# Nanobody edits against 50S ribosomal protein L34e

The target is 50S ribosomal protein L34e from a Syntrophomonadaceae bacterium.

Target sequence: MKPKKKVSPKRNEIIRRMGNAIREGNAMLDRYAVRLKEGTRCGVCSREGRTMVRLAYNDGQEAYLGKTCARYVLDYANSDAIS

Starting nanobody, numbered sequentially along the chain: QVQLQESGGGLEQPGGSLRLSCATSGVRFHTAIYGWYRQAPGKQRELVATFRNFGSTNYADFVEGRFTISRDNAKNTVYLQMNGLRPEDTAVYYCHAEEPDVFERTSKNYWGQGTQVTVSS

All structures and binding changes described here are computed predictions, not laboratory measurements.

## Round 1: R to L at position 105

Introducing R to L at position 105 is predicted to lower binding sharply. In the starting binder, R105 in CDR3 rests against target Y32 and hydrogen-bonds to the backbone of target A33. Leucine's side chain cannot make that bond, but the variant has no reliable pose to confirm the cause. The starting nanobody remains the working design.

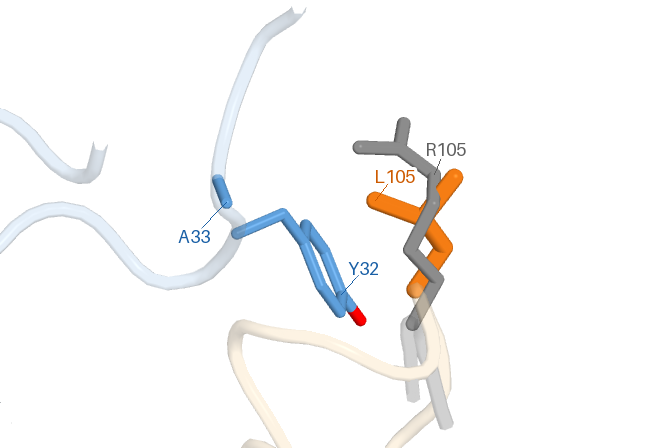
R to L at position 105, with the old side chain gray, the new one orange and target Y32 and A33 blue. Each close-up shows one of several predicted models, with close polar atoms joined by dashes; some don't hold up in repeat predictions, and the text doesn't count them.

## Round 2: H to L at position 30, R to D at position 52

Modeling suggests that, with H to L at position 30 and R to D at position 52, the binder loses much of its affinity. H30 in CDR1 touches target R23 and N78 and hydrogen-bonds to target D80, while R52 in CDR2 has no consistent partner. The variant cannot be placed with confidence, and neither edit can be blamed alone. Both are dropped.

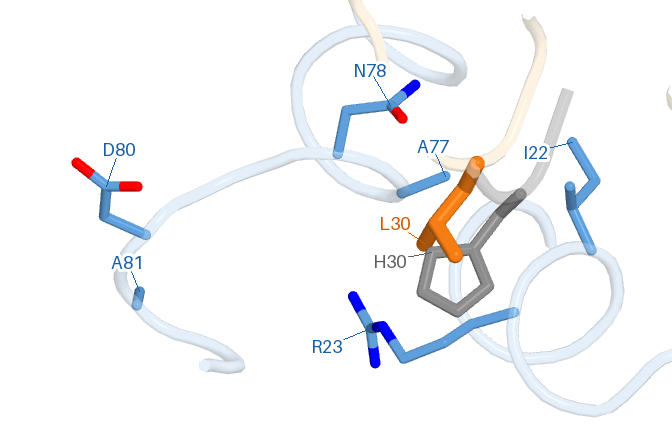
H to L at position 30, near target R23, N78 and D80.

## Round 3: R to G at position 105

With R to G at position 105, the modeled association with the target seems to deteriorate. Glycine removes the side chain that meets target Y32 and A33, and may also loosen CDR3. No dependable pose emerges to test either explanation, and R105 stays.

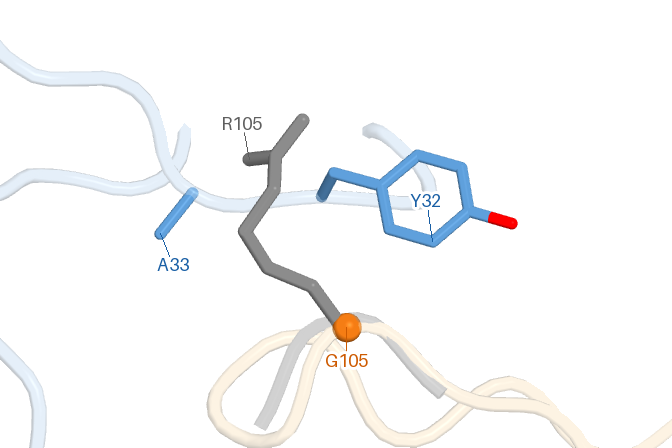
R to G at position 105, beside target Y32 and A33.

## Round 4: E to Y at position 98

What E to Y at position 98 does is greatly reduce predicted binding. E98 in CDR3 forms a salt bridge with target R31, which a neutral, bulkier tyrosine cannot reproduce. Losing the charge pair is a likely cause, although the variant's placement is uncertain. The edit is dropped.

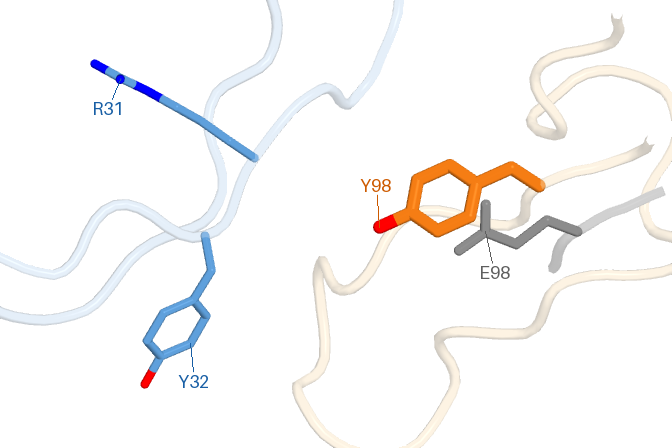
E to Y at position 98, with target R31 and Y32.

## Round 5: H to L at position 30, T to N at position 31

With H to L at position 30 and T to N at position 31 in place, the binder is predicted to fall far short of the working design. Binder H30 and T31 both hydrogen-bond to target N78, the former through backbone, and T31 also touches target L74. The pair may disturb this patch, but there is no trustworthy pose and the effects cannot be separated. Neither is kept.

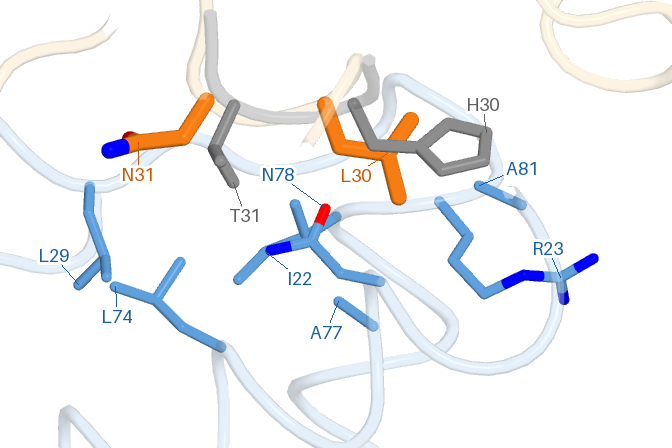
H to L at position 30 and T to N at position 31, near target R23, L74 and N78.

## Round 6: F to P at position 54

For predicted binding, F to P at position 54 is beneficial. F54 in CDR2 lies across target N26 to M28 and A56 to N58, whereas proline only grazes target G25. Elsewhere, binder R28 gains a hydrogen bond to the backbone of target L74 and binder R52 meets target M28, while binder P100 leaves target Y32. Removing the large ring may let the other loops seat better. P54 joins the working design.

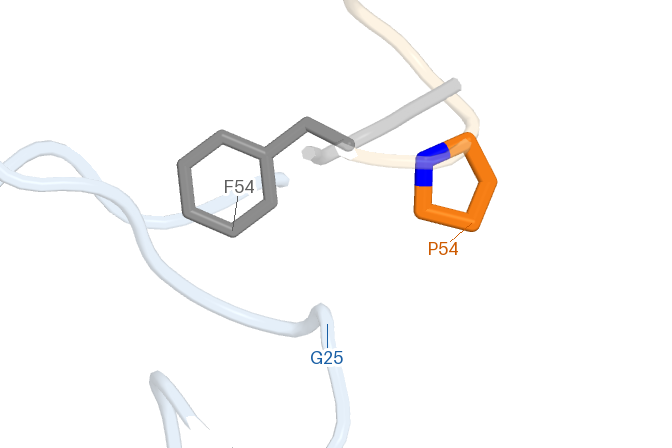
F to P at position 54, near target G25, with the old binder laid onto the new pose.

## Round 7: H to Y at position 30, S to N at position 56

Introducing H to Y at position 30 and S to N at position 56 is predicted to raise binding greatly. Tyrosine lies along target R23 and hydrogen-bonds to it, keeping the backbone bond to target N78 but giving up the bond to target D80. Binder N56 touches target M28 as serine does, and binder P54 settles against target G25. The contacts change more at position 30, but neither edit is tested alone. Both are carried forward.

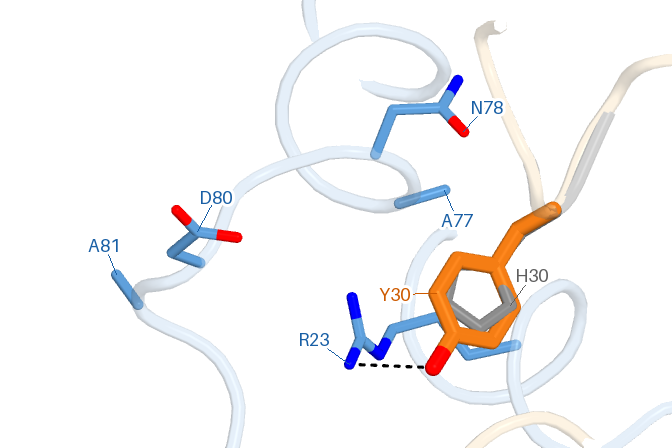
H to Y at position 30, with target R23, N78 and D80.

## Round 8: R to V at position 52

Modeling suggests that, upon R to V at position 52, the binder loses affinity. R52 now touches target M28 and hydrogen-bonds to the backbone of target L29, despite sitting near the like charge of target R31. Valine keeps only the M28 contact. Binder I33 and N56 also lose contacts, and binder S107 switches from target Y32 to R31. A short, branched side chain may fill this space poorly. R52 stays.

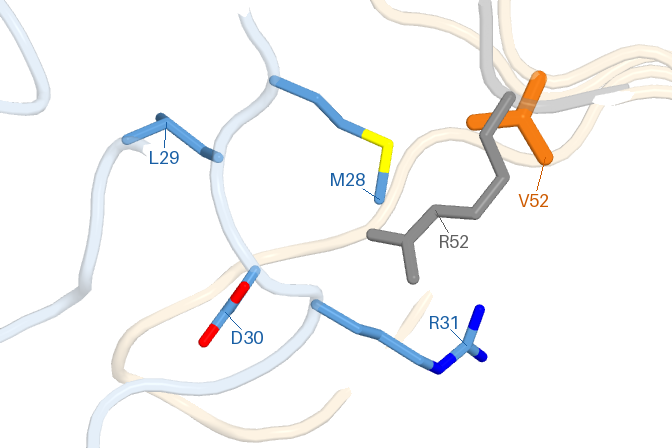
R to V at position 52, alongside target M28 to R31.

## Round 9: Y to D at position 30

With Y to D at position 30, the predicted association deteriorates severely. Aspartate might seem a natural partner for target R23, but it lacks the broad ring that Y30 lays against that arginine, and target D80 could repel it. Without a reliable pose, both reasons are inferences. Y30 stays.

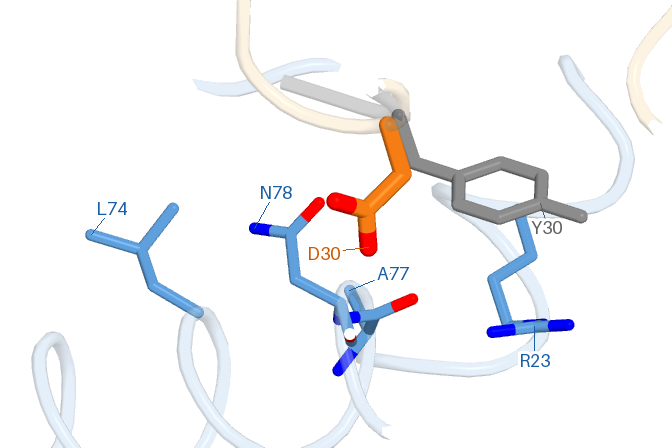
Y to D at position 30, laid onto the earlier design's pose, near target R23 and N78.

## Round 10: R to D at position 105

What R to D at position 105 does, basically, is reduce predicted binding. Aspartate only brushes target Y32 and loses the bond to the backbone of target A33, while binder S107 loses its hydrogen bond to the same tyrosine. The short acid probably covers too little of this surface. The edit is dropped.

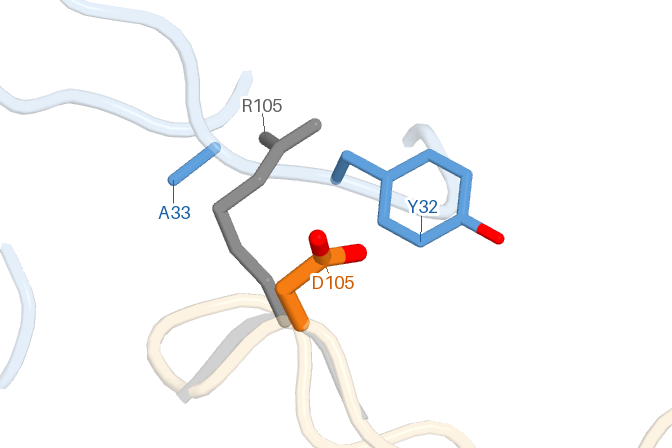
R to D at position 105, beside target Y32 and A33.

## Round 11: F to V at position 29

With F to V at position 29 in place, the modeled binder appears to underperform the working design by a wide margin. The position's backbone hydrogen bond to target N78 survives, so its direct contacts do not explain the loss. Binder I33 and P54, however, part from target R31 and G25 respectively, suggesting that the phenyl ring supports the loops from within. F29 stays.

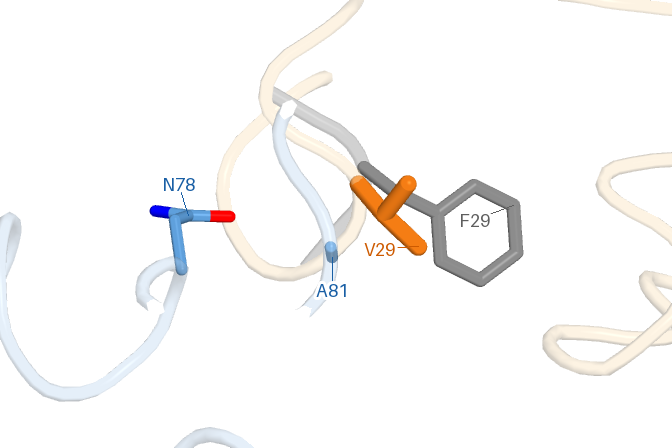
F to V at position 29, with target N78 and A81.

## Round 12: R to Y at position 105

R to Y at position 105 benefits predicted binding. Tyrosine gives up arginine's hydrogen bond to the backbone of target A33 and instead lies against both Y32 and A33. Given the losses with leucine, glycine and aspartate, this site seems to favor a long side chain with a flat face, which arginine and tyrosine both offer. Y105 enters the working design.

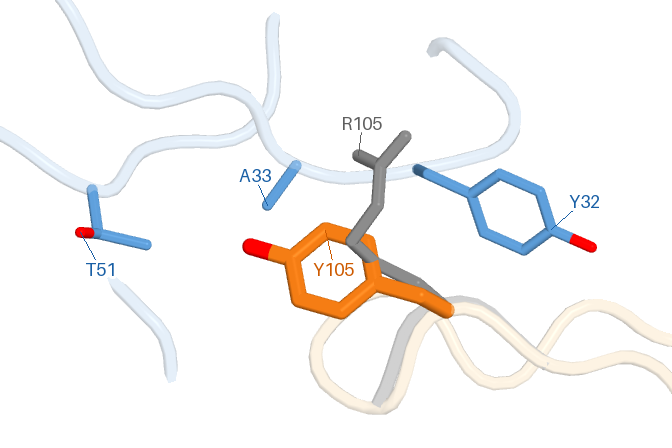
R to Y at position 105, with target Y32, A33 and T51.

## Round 13: P to K at position 54, T to F at position 106

Introducing P to K at position 54 and T to F at position 106 is expected to lower binding. Lysine keeps the contact with target G25, which binder N53 now also touches, and adds a hydrogen bond to target N26. Position 106 only skims target Y32 before and after. These contacts do not explain the decline, and either edit could be responsible. Both are dropped.

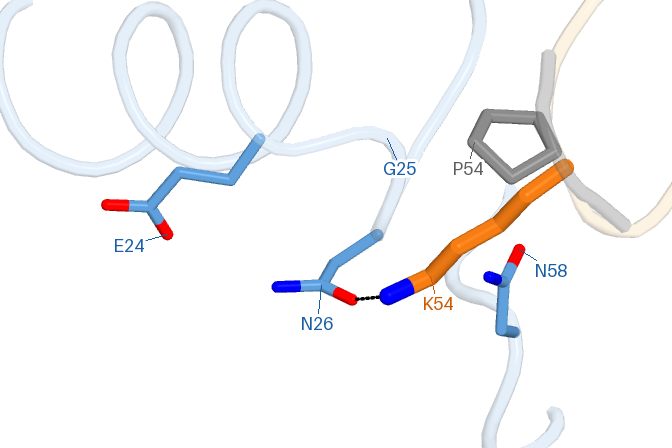
P to K at position 54, near target E24, G25, N26 and N58.

## Round 14: R to Y at position 52

Modeling suggests that, upon R to Y at position 52, the binder retains its affinity. Tyrosine stays against target M28, shedding both the bond to the backbone of target L29 and the like charge near target R31. Those changes may offset each other, with the ring supplying bulk that valine lacks. The working design keeps R52.

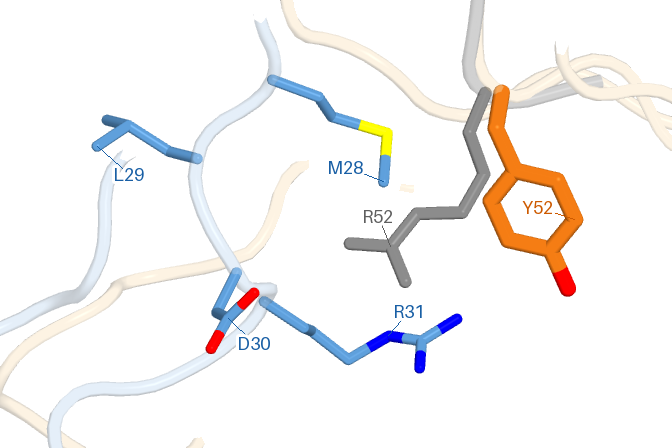
R to Y at position 52, alongside target M28 to R31.

## Round 15: F to K at position 103

With F to K at position 103, the computed association seems to weaken. F103 in CDR3 nestles among target A33, T51, M52, V53, G66, K67 and A70. Lysine makes only a glancing contact with target K67, itself positive, and binder R28 and R52 lose their bonds to the target backbone. New contacts elsewhere apparently cannot replace the ring's nonpolar fit. F103 stays.

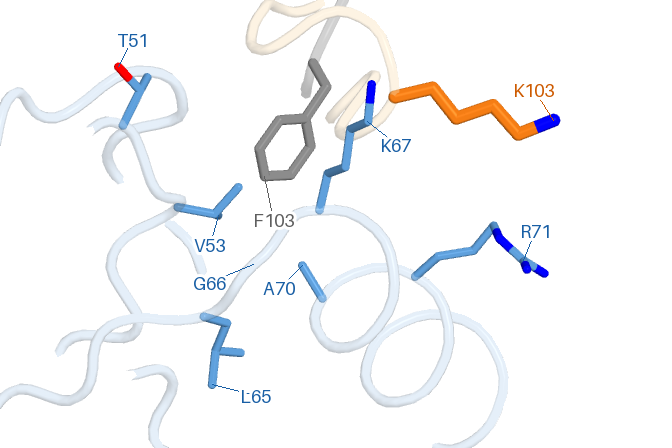
F to K at position 103, among target T51, V53, K67 and A70.

## Round 16: E to R at position 98

What E to R at position 98 does is cut predicted binding steeply. The salt bridge with target R31 disappears, arginine scarcely reaches target Y32, and the binder shifts, bringing its R28 near the like charge of target R71. Together with the tyrosine result, this points to a need for negative charge here. E98 stays.

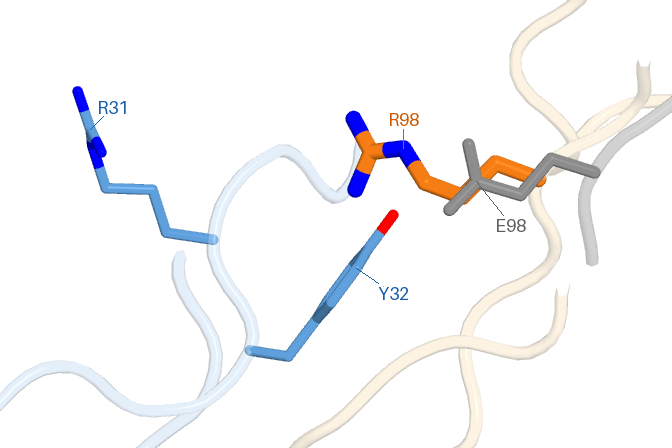
E to R at position 98, with target R31 and Y32.

## Round 17: Y to E at position 30

With Y to E at position 30 in place, the binder is predicted to trail the working design badly. Y30 rests against target R23 and N78, whereas the glutamate variant has no credible pose. Extra reach over aspartate does not help, suggesting that ring surface matters more here than an opposite charge for target R23. The edit is dropped.

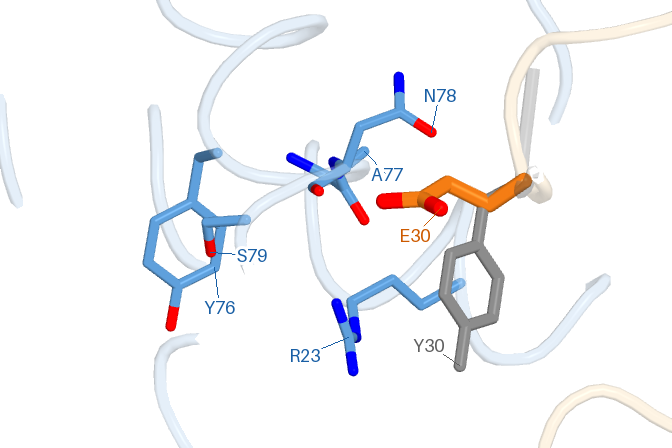
Y to E at position 30, laid onto the earlier design's pose, near target R23 and N78.

## Round 18: V to S at position 102

For predicted binding, V to S at position 102 is essentially inconsequential. Serine preserves valine's contacts with target Y32 and V53 and the backbone-to-backbone hydrogen bond with target A33. It adds a bond to the backbone of target R31, while binder F103 loses touch with target A70. Backbone pairing may matter more than which small side chain sits here. V102 stays.

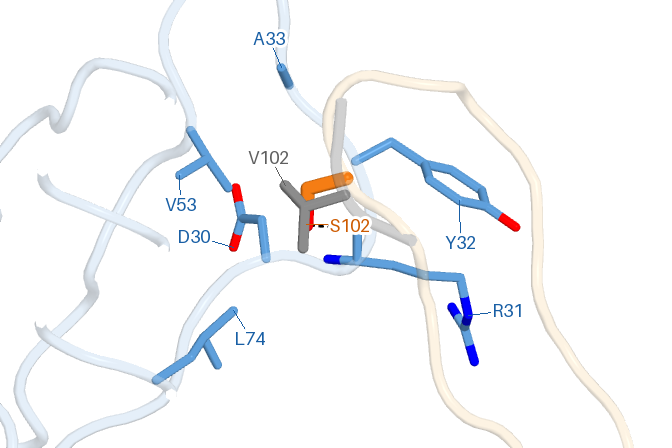
V to S at position 102, with target R31, Y32, A33 and V53.

## Round 19: R to Y at position 28

Introducing R to Y at position 28 is predicted to lower binding. R28 in CDR1 forms a salt bridge with target D75 and a hydrogen bond to the backbone of target L74. Tyrosine touches target L74, N78 and I82 and hydrogen-bonds to D75, but the added surface probably does not repay the lost charge pair. R28 stays.

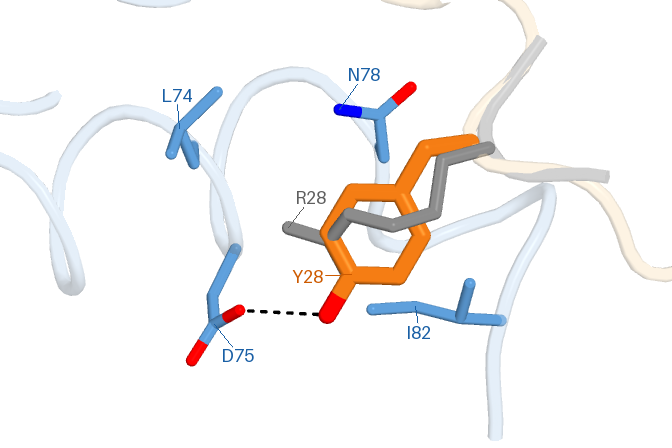
R to Y at position 28, near target L74, D75, N78 and I82.

## The resulting design and what the target favors

The best design overall comes from round 12 and carries H to Y at position 30, F to P at position 54, S to N at position 56 and R to Y at position 105. It is predicted to bind far better than the starting nanobody, with a confidently modeled interface.

Final sequence: QVQLQESGGGLEQPGGSLRLSCATSGVRFYTAIYGWYRQAPGKQRELVATFRNPGNTNYADFVEGRFTISRDNAKNTVYLQMNGLRPEDTAVYYCHAEEPDVFEYTSKNYWGQGTQVTVSS

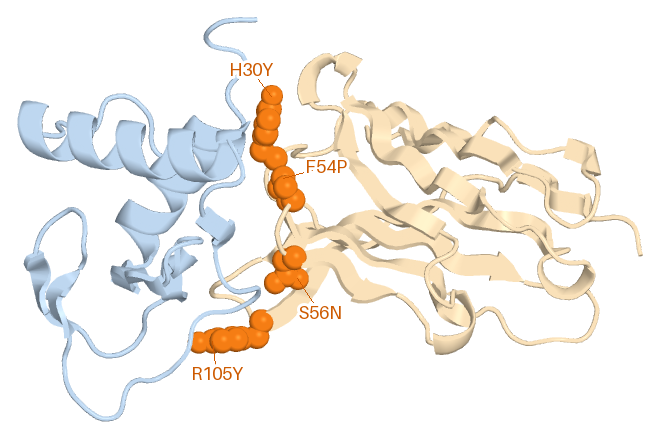
The whole final complex, with the target pale blue, the binder pale orange and side chains that differ from the start as orange spheres.

In CDR3, the predictions favor an acid at position 98 facing target R31, an aromatic ring at 103 among target V53, K67 and A70, and tyrosine at 105 over target Y32 and A33. Position 102 pairs with the target backbone and accepts valine or serine. Binder E104 also forms a salt bridge with target K67, though no edit tests it.

In CDR1, they favor arginine at 28 for target D75, phenylalanine at 29 as a likely internal support, and tyrosine at 30 against target R23 and N78, whose gain is seen only together with binder N56. In CDR2, they favor a large residue at 52 against target M28, either arginine or tyrosine, and proline over phenylalanine at 54.

The predictions argue against acids at binder position 30, valine at 29 or 52, lysine at 103, and leucine, glycine or aspartate at 105, as well as giving up the charge at 28 or 98. Added contact alone is a poor guide: position 54 fares better in the models with a proline that touches much less of the target than the phenylalanine it replaces.